Stepwise mutation of a minibinder against an iron-sulfur cluster biosynthesis family protein

The target was an iron-sulfur cluster biosynthesis family protein from Amphibacillus.

Target sequence: MKLIIDSQATARLKSYQTEAKPYLLLYFDSSGCQCTVTGTPTLRFTAKVEKSYHIVEQANFCVYISDFDQMFFEDVVELKDLAYGFKLTSPSGLLNPMIPNQHLLNENEKVVKANEKI

Starting binder sequence: GSAARESLAQAERRARRIAEKFRARGYTPEISSVSRDGNDLSIFTVVLRLSKDGKPTTMRITIRKDGDPPKYVVIDARNEEAAQ

Computed backbone of the complex, before any changes:
């Protein structure tokens, strides 16, 4: 499995990357509001790499995906820069039209830690 | 029409590919349904039941027919248990 990130997206992701959360996780986000869980394909920074994670080939980042979520992705996915976020695509079409910039910032750490307790 | 039947058949093939990936990982998959969305003819909903070690999980998977030539891509996969 491979993730392609364009040059503008790479630069912006590096500006969001921290020593505390250096890794990227590709996943289906089921952690929306409490009344609705949206399983949309998306990307976030994470501090932890679990033993069940697989490596996603990427030139500029250490990128991971869970064994479970890998079943729903195609072998190649692409992340492109947008004005207010990122677009995730595949050769078969659009996966996520807009990943908000906030999703790649500190707010997502709280949600990731809650999921780790499962 | 025949185009509608073909697109549904292609969405079913995509669902079967996903199910077989789970079978290779030790799950017992069952495709409960594959249906076209009533409002968007390019959208299909798959209900996939998975069981492993006696624990059932129900997934609702959304597939979109996209592009030319058309391809069938997963754009949403959610756990029905979490959608309560």
């Amino acid at each position: 499995m491979k993730l392609i990130i364009d040059s503008q997206a790479t630069a912006r992701l590096k500006s969001y990357q921290t020593e505390a959360k250096p890794y990227l996780l590709l996943y289906f986000d089921s952690s929306g509001c409490q009344c609705t869980v949206t399983g949309t394909p998306t990307l976030r920074f994470t501090a932890k790499v679990e033993k069940s994670y697989h490596i996603v080939e990427q030139a500029n980042f250490c990128v991971y995906i869970s064994d479970f979520d890998q079943m729903f992705f195609e072998d190649v996915v692409e992340l492109k820069d947008l004005a207010y976020g990122f677009k995730l695509t595949s050769p078969s079409g659009l996966l996520n039209p807009m990943i908000p910039n906030q999703h790649l910032l500190n707010e997502n750490e709280k949600v990731v830690k809650a999921n780790e307790k499962i | 029409g025949s185009a509608a039947r073909e697109s549904l058949a292609q969405a079913e093939r995509r669902a079967r590919r996903i199910a077989e990936k789970f079978r290779a990982r030790g799950y017992t998959p069952e495709i409960s349904s594959v249906s076209r969305d009533g409002n968007d003819l390019s959208i299909f909903t798959v209900v996939l039941r998975l069981s492993k070690d006696g624990k059932p999980t129900t997934m609702r998977i959304t597939i979109r027919k996209d592009g030319d030539p058309p391809k069938y891509v997963v754009i949403d996969a959610r756990n029905e248990e979490a959608a309560q």

All structures and binding outcomes below are predictions, with no experimental measurements behind them.

1. Computationally, the binder carrying V73P bound less well than the starting sequence, which remained the parent. Val73, in binder strand 4, had rested against target Ser92, whereas the mutant could not be placed reliably on the target. Proline lacks an amide hydrogen and restricts the backbone, so it probably distorted the strand.

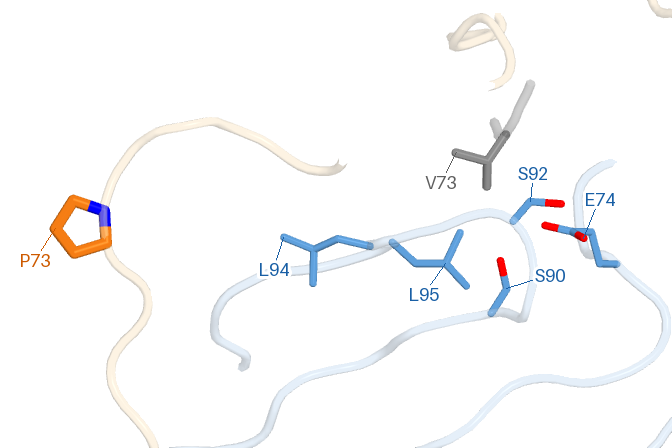
V73P overlaid on the parent's pose, with the old side chain in gray, the new one in orange, and target residues including Ser92, Leu94 and Leu95 in blue. Dashes in these pictures mark polar contacts in a single prediction; some don't hold up in repeat predictions, and the text doesn't count them.

2. With K21R in place, predicted binding rose, and this mutant became the parent sequence. Lys21, in binder helix 1, had lain against target Met71. Arginine kept that contact and added hydrogen bonds to the backbone of target Met71 and Phe73. Its guanidinium group can donate to several carbonyls at once, which likely outweighed the loss of packing between binder Arg25 and target Asp67.

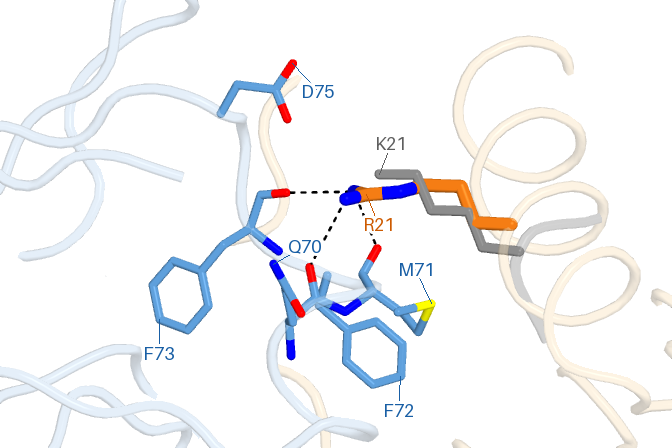
K21R beside target Gln70, Met71, Phe72 and Phe73.

3. Mutation R64A weakened predicted binding relative to the parent sequence and was dropped. Arg64, in binder strand 3, had formed a hydrogen bond to the backbone of target Leu94. Alanine made no lasting contact, presumably because a methyl group has neither the reach nor a donor for that bond.

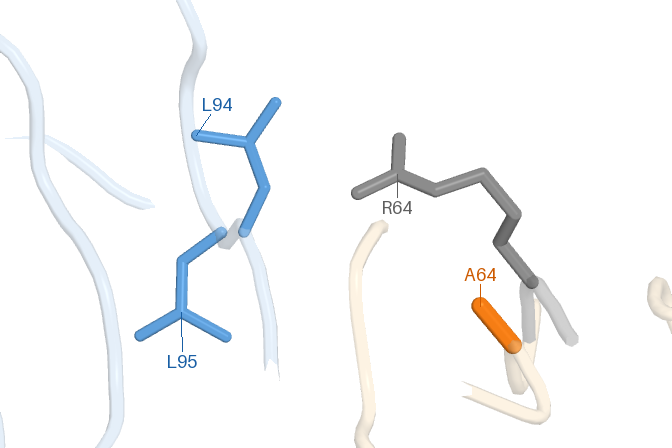
R64A with target Leu94 and Leu95.

4. In the calculations, the R21V mutant compared very unfavorably with the parent sequence, which was retained. Binder Arg21 had engaged the backbone of target Met71 and Phe73, but valine yielded no dependable binding pose. Short and branched at its beta carbon, valine cannot supply those hydrogen bonds and may also have destabilized the helix.

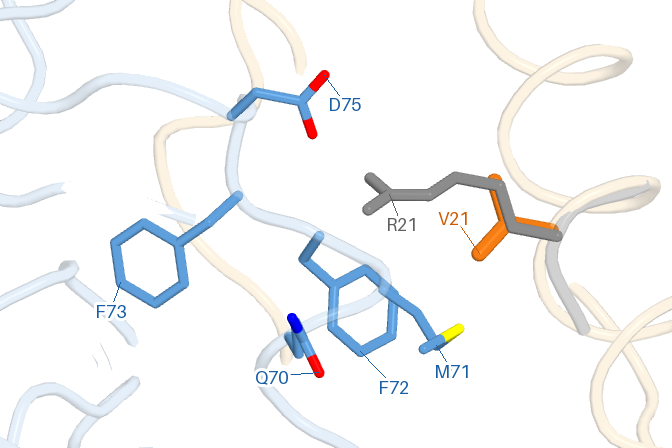
R21V overlaid on the parent's pose, near target Met71 and Phe73.

5. With I18F in place, predicted binding fell sharply, so isoleucine stayed. Ile18, in binder helix 1, had sat against target Phe72, while the mutant's placement was uncertain. Pairing two aromatic rings can look attractive, but the larger side chain probably fitted this space poorly.

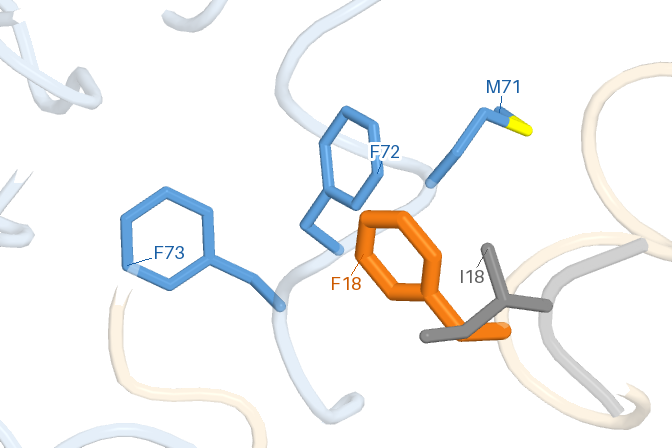
I18F overlaid on the parent's pose, near target Met71, Phe72 and Phe73.

6. Mutation L50F was predicted to weaken binding and was not kept. At this position in binder strand 2, leucine and phenylalanine both touched target Phe68, so the contacts alone did not explain the loss. The rigid ring may have matched the surface less well.

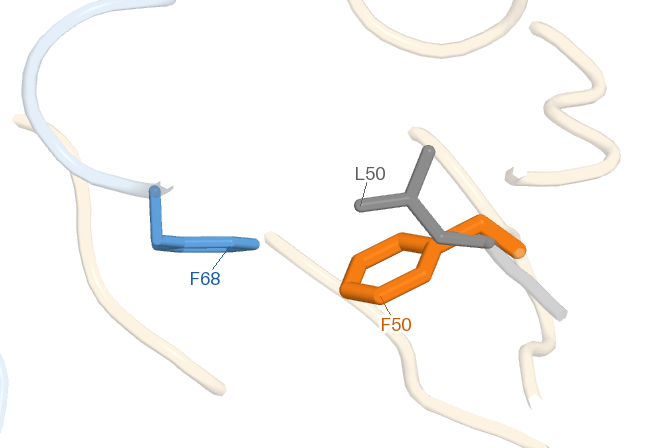
L50F next to target Phe68.

7. Computationally, the binder carrying F22I bound far worse than the parent sequence and was discarded. Phe22, in binder helix 1, had contacted target Phe68, Met71 and Phe72 together. Isoleucine gave no trustworthy pose, suggesting that hydrophobicity alone could not replace a broad ring across this patch.

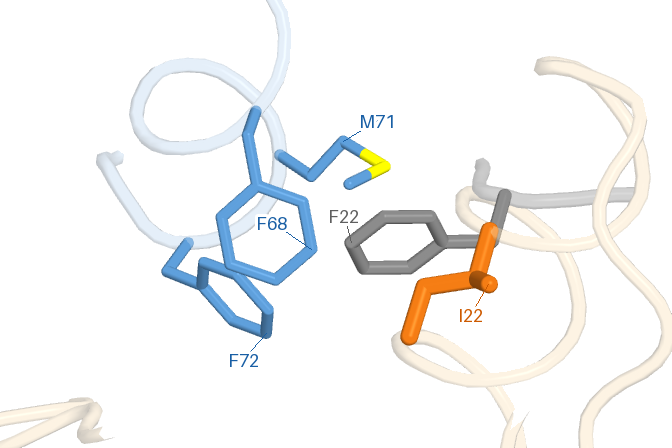
F22I with target Phe68, Met71 and Phe72.

8. With F22L in place, modelled binding also dropped steeply, and the parent sequence stood. The binder lost the ring that had met target Phe68, Met71 and Phe72, and no clear pose emerged. Leucine suits helices better than isoleucine does, so the missing ring was the likelier cause of both losses.

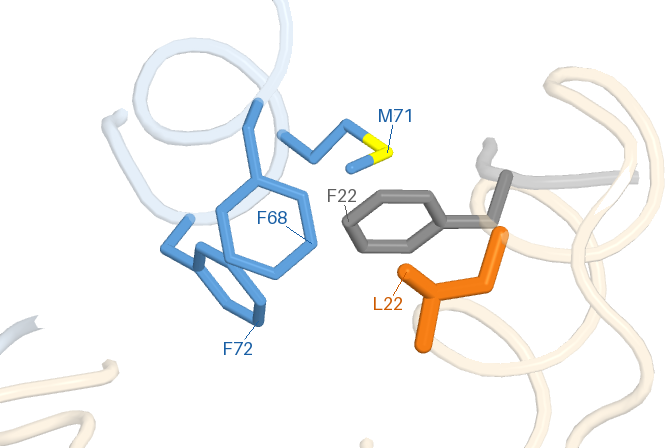
F22L with target Phe68, Met71 and Phe72.

9. Mutation A77V improved predicted binding and joined K21R in the parent sequence. Like alanine, valine in binder strand 4 touched target Phe28 and Phe72 and formed a backbone-to-backbone hydrogen bond with target Gly39. Its extra methyl groups probably filled the space by the rings more completely, although binder Met59 lost contact with target Phe72.

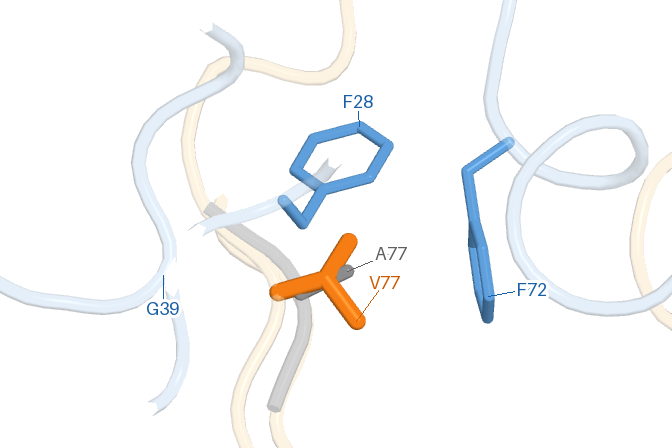
A77V among target Phe28, Gly39 and Phe72.

10. In the calculations, the M59Y mutant bound comparably to the parent sequence and was not adopted. Tyrosine, in binder strand 3, met target Phe68 as methionine had, while binder Tyr27 lost its contact with that ring. The larger side chain apparently rearranged the packing without adding to it.

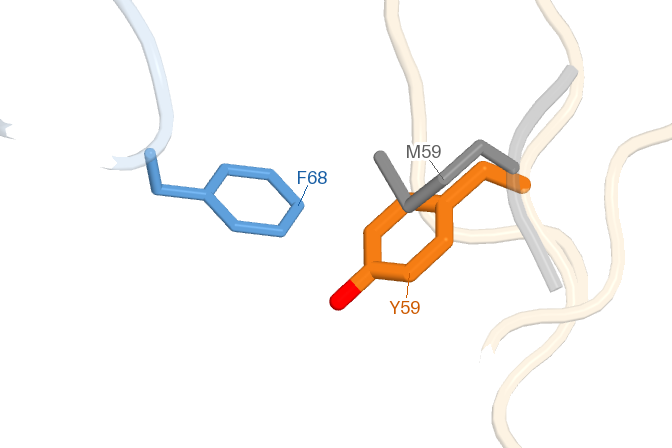
M59Y next to target Phe68.

11. With F22L introduced again, now alongside Val77, predicted binding fell far below that of the parent sequence. Binder Phe22 had still spanned target Phe68, Met71 and Phe72, and leucine again left the pose unresolved. The gain at position 77 evidently could not compensate, and phenylalanine stayed.

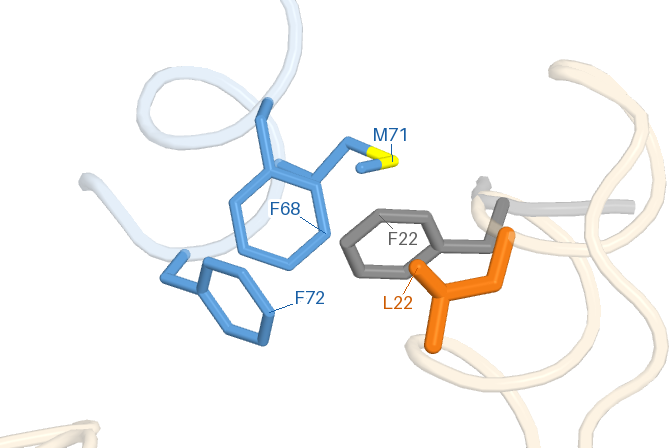
F22L in the Val77 background, with target Phe68, Met71 and Phe72.

12. Mutation R64Y greatly weakened computed binding and was rejected. Binder Arg64 had lain against target Leu94 and hydrogen bonded to its backbone, whereas tyrosine found no stable partner. Since neither a small residue nor a large aromatic one could substitute, the site seemed to depend on arginine's flexible reach and donor groups.

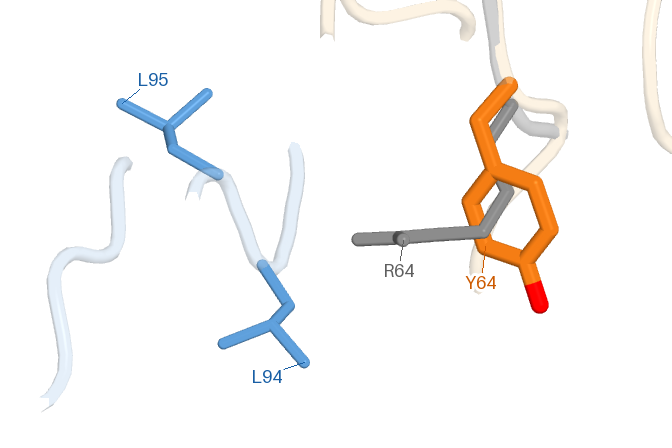
R64Y with target Leu94 and Leu95.

13. Computationally, the binder carrying R78S bound less favorably than the parent sequence, so arginine remained. Arg78, in binder strand 4, had only grazed target Thr38, and serine made similarly faint contact with target Val37, Thr38 and Gly39. Such marginal contacts offered no clear explanation for the loss.

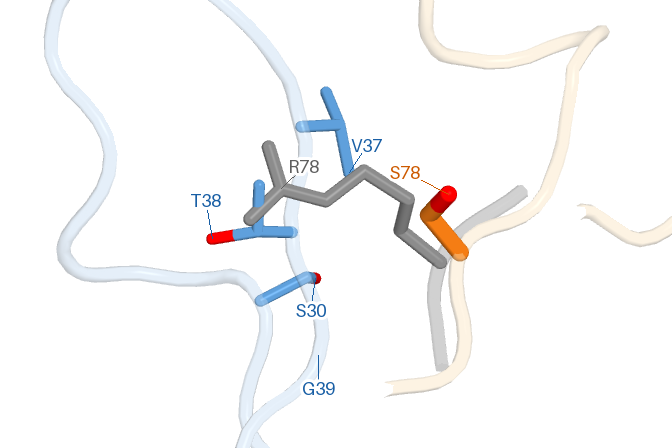
R78S near target Ser30, Val37, Thr38 and Gly39.

14. With D76G in place, predicted binding rose greatly, and the mutation entered the parent sequence. Asp76, in binder strand 4, had pressed against target Gly39, while glycine only brushed target Phe28, Thr38 and Gly39. Binder Arg21 also lost a hydrogen bond it had made in the parent to the backbone of target Gln70, and binder Tyr27 parted from target Phe68. These contacts did not account for the gain. Possibly, removing the carboxylate relieved crowding or avoided the cost of stripping water from a charge beside the target loop.

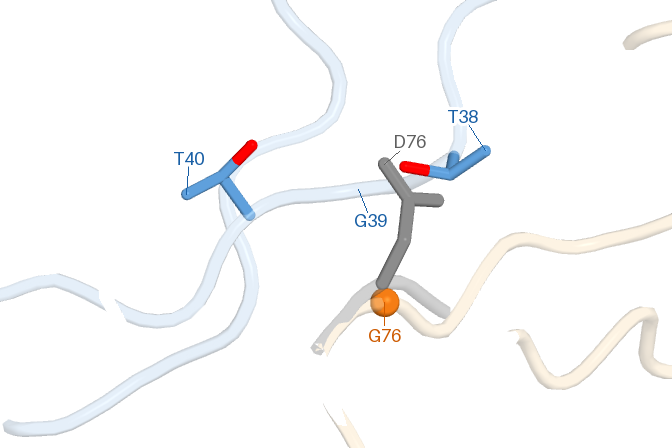
D76G beside target Thr38, Gly39 and Thr40.

15. Mutation R78M left predicted binding essentially unchanged and was not carried forward. In this parent sequence, binder Arg78 rested on target Thr38, and methionine lightly touched target Ser30 and Thr38. Given the earlier loss with serine, length may have mattered more than charge here, though the two mutants had different parents.

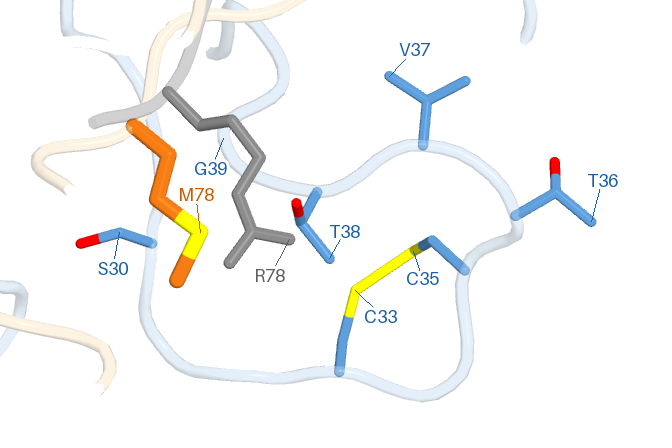
R78M near target Ser30, Val37, Thr38 and Gly39.

16. In the calculations, the V74T mutant compared unfavorably with the parent sequence and was set aside. Both side chains reached target Phe28 from binder strand 4, and binder Tyr27 regained contact with target Phe68. Threonine has nearly the shape of valine, so the likely penalty was a polar hydroxyl against a nonpolar ring.

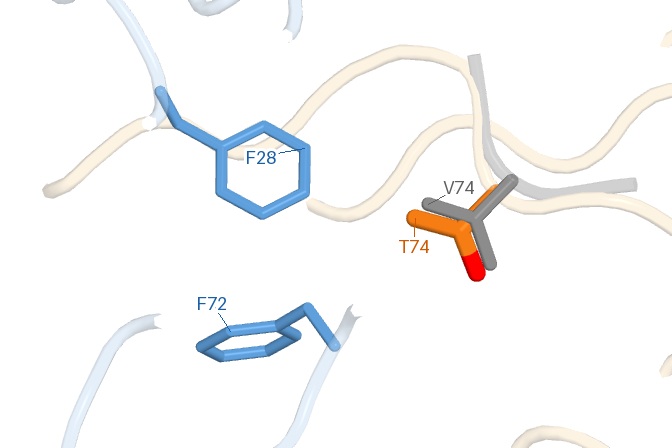
V74T with target Phe28 and Phe72.

17. With I18F placed in the updated parent sequence, modelled binding again fell sharply, and isoleucine was kept. This time binder Phe18 contacted target Phe72, just as Ile18 had, so no lost contact explained the result. Large losses in two backgrounds suggested a poor fit for the ring itself.

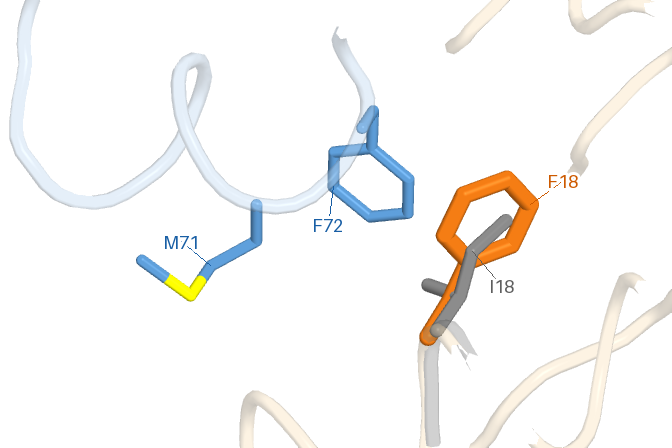
I18F beside target Met71 and Phe72.

18. Mutation R25W gave about the same predicted binding as the parent sequence, which was retained. Arg25, in binder helix 1, had formed a salt bridge with target Asp67 and touched target Met71. Tryptophan instead lay across target Asp67, Phe68 and Met71, and binder Arg21 recovered its hydrogen bond to the backbone of target Gln70. These gains may have roughly offset the lost salt bridge.

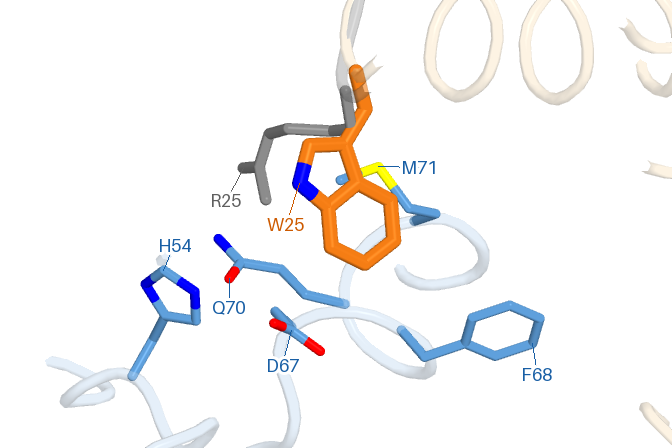
R25W with target Asp67, Phe68, Gln70 and Met71.

The best design carried K21R+D76G+A77V and was predicted to bind far better than the starting sequence, with a confidently modelled interface.

Final binder sequence: GSAARESLAQAERRARRIAERFRARGYTPEISSVSRDGNDLSIFTVVLRLSKDGKPTTMRITIRKDGDPPKYVVIGVRNEEAAQ

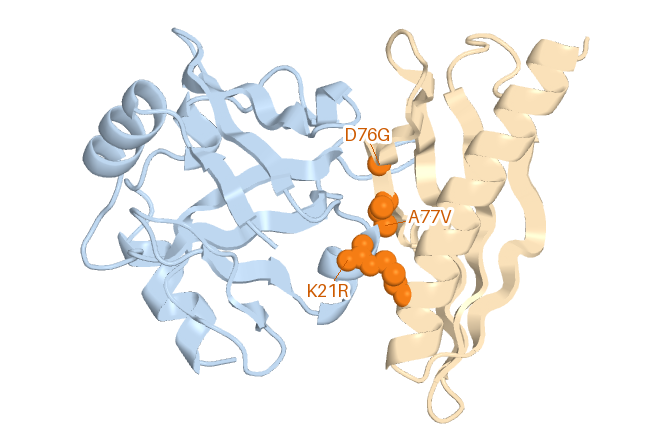
The final complex, with the target in pale blue, the binder in pale orange and the side chains changed by K21R+D76G+A77V as orange spheres.

Against the target's helical patch of Phe68, Met71 and Phe72, the predictions favored a binder with an aromatic ring at position 22 and aliphatic side chains at 18 and 50. Beside target Phe28 and the Gly39 loop, they favored valines at binder positions 74 and 77 and glycine over aspartate at 76. Binder arginines at 21 and 64 were preferred where the target's backbone offered hydrogen bonds, while positions 25, 59 and 78 each tolerated another large residue. The changes to avoid in the binder were removing the ring at 22, adding one at 18 or 50, giving up arginine at 21 or 64, and placing proline at 73, threonine at 74 or serine at 78.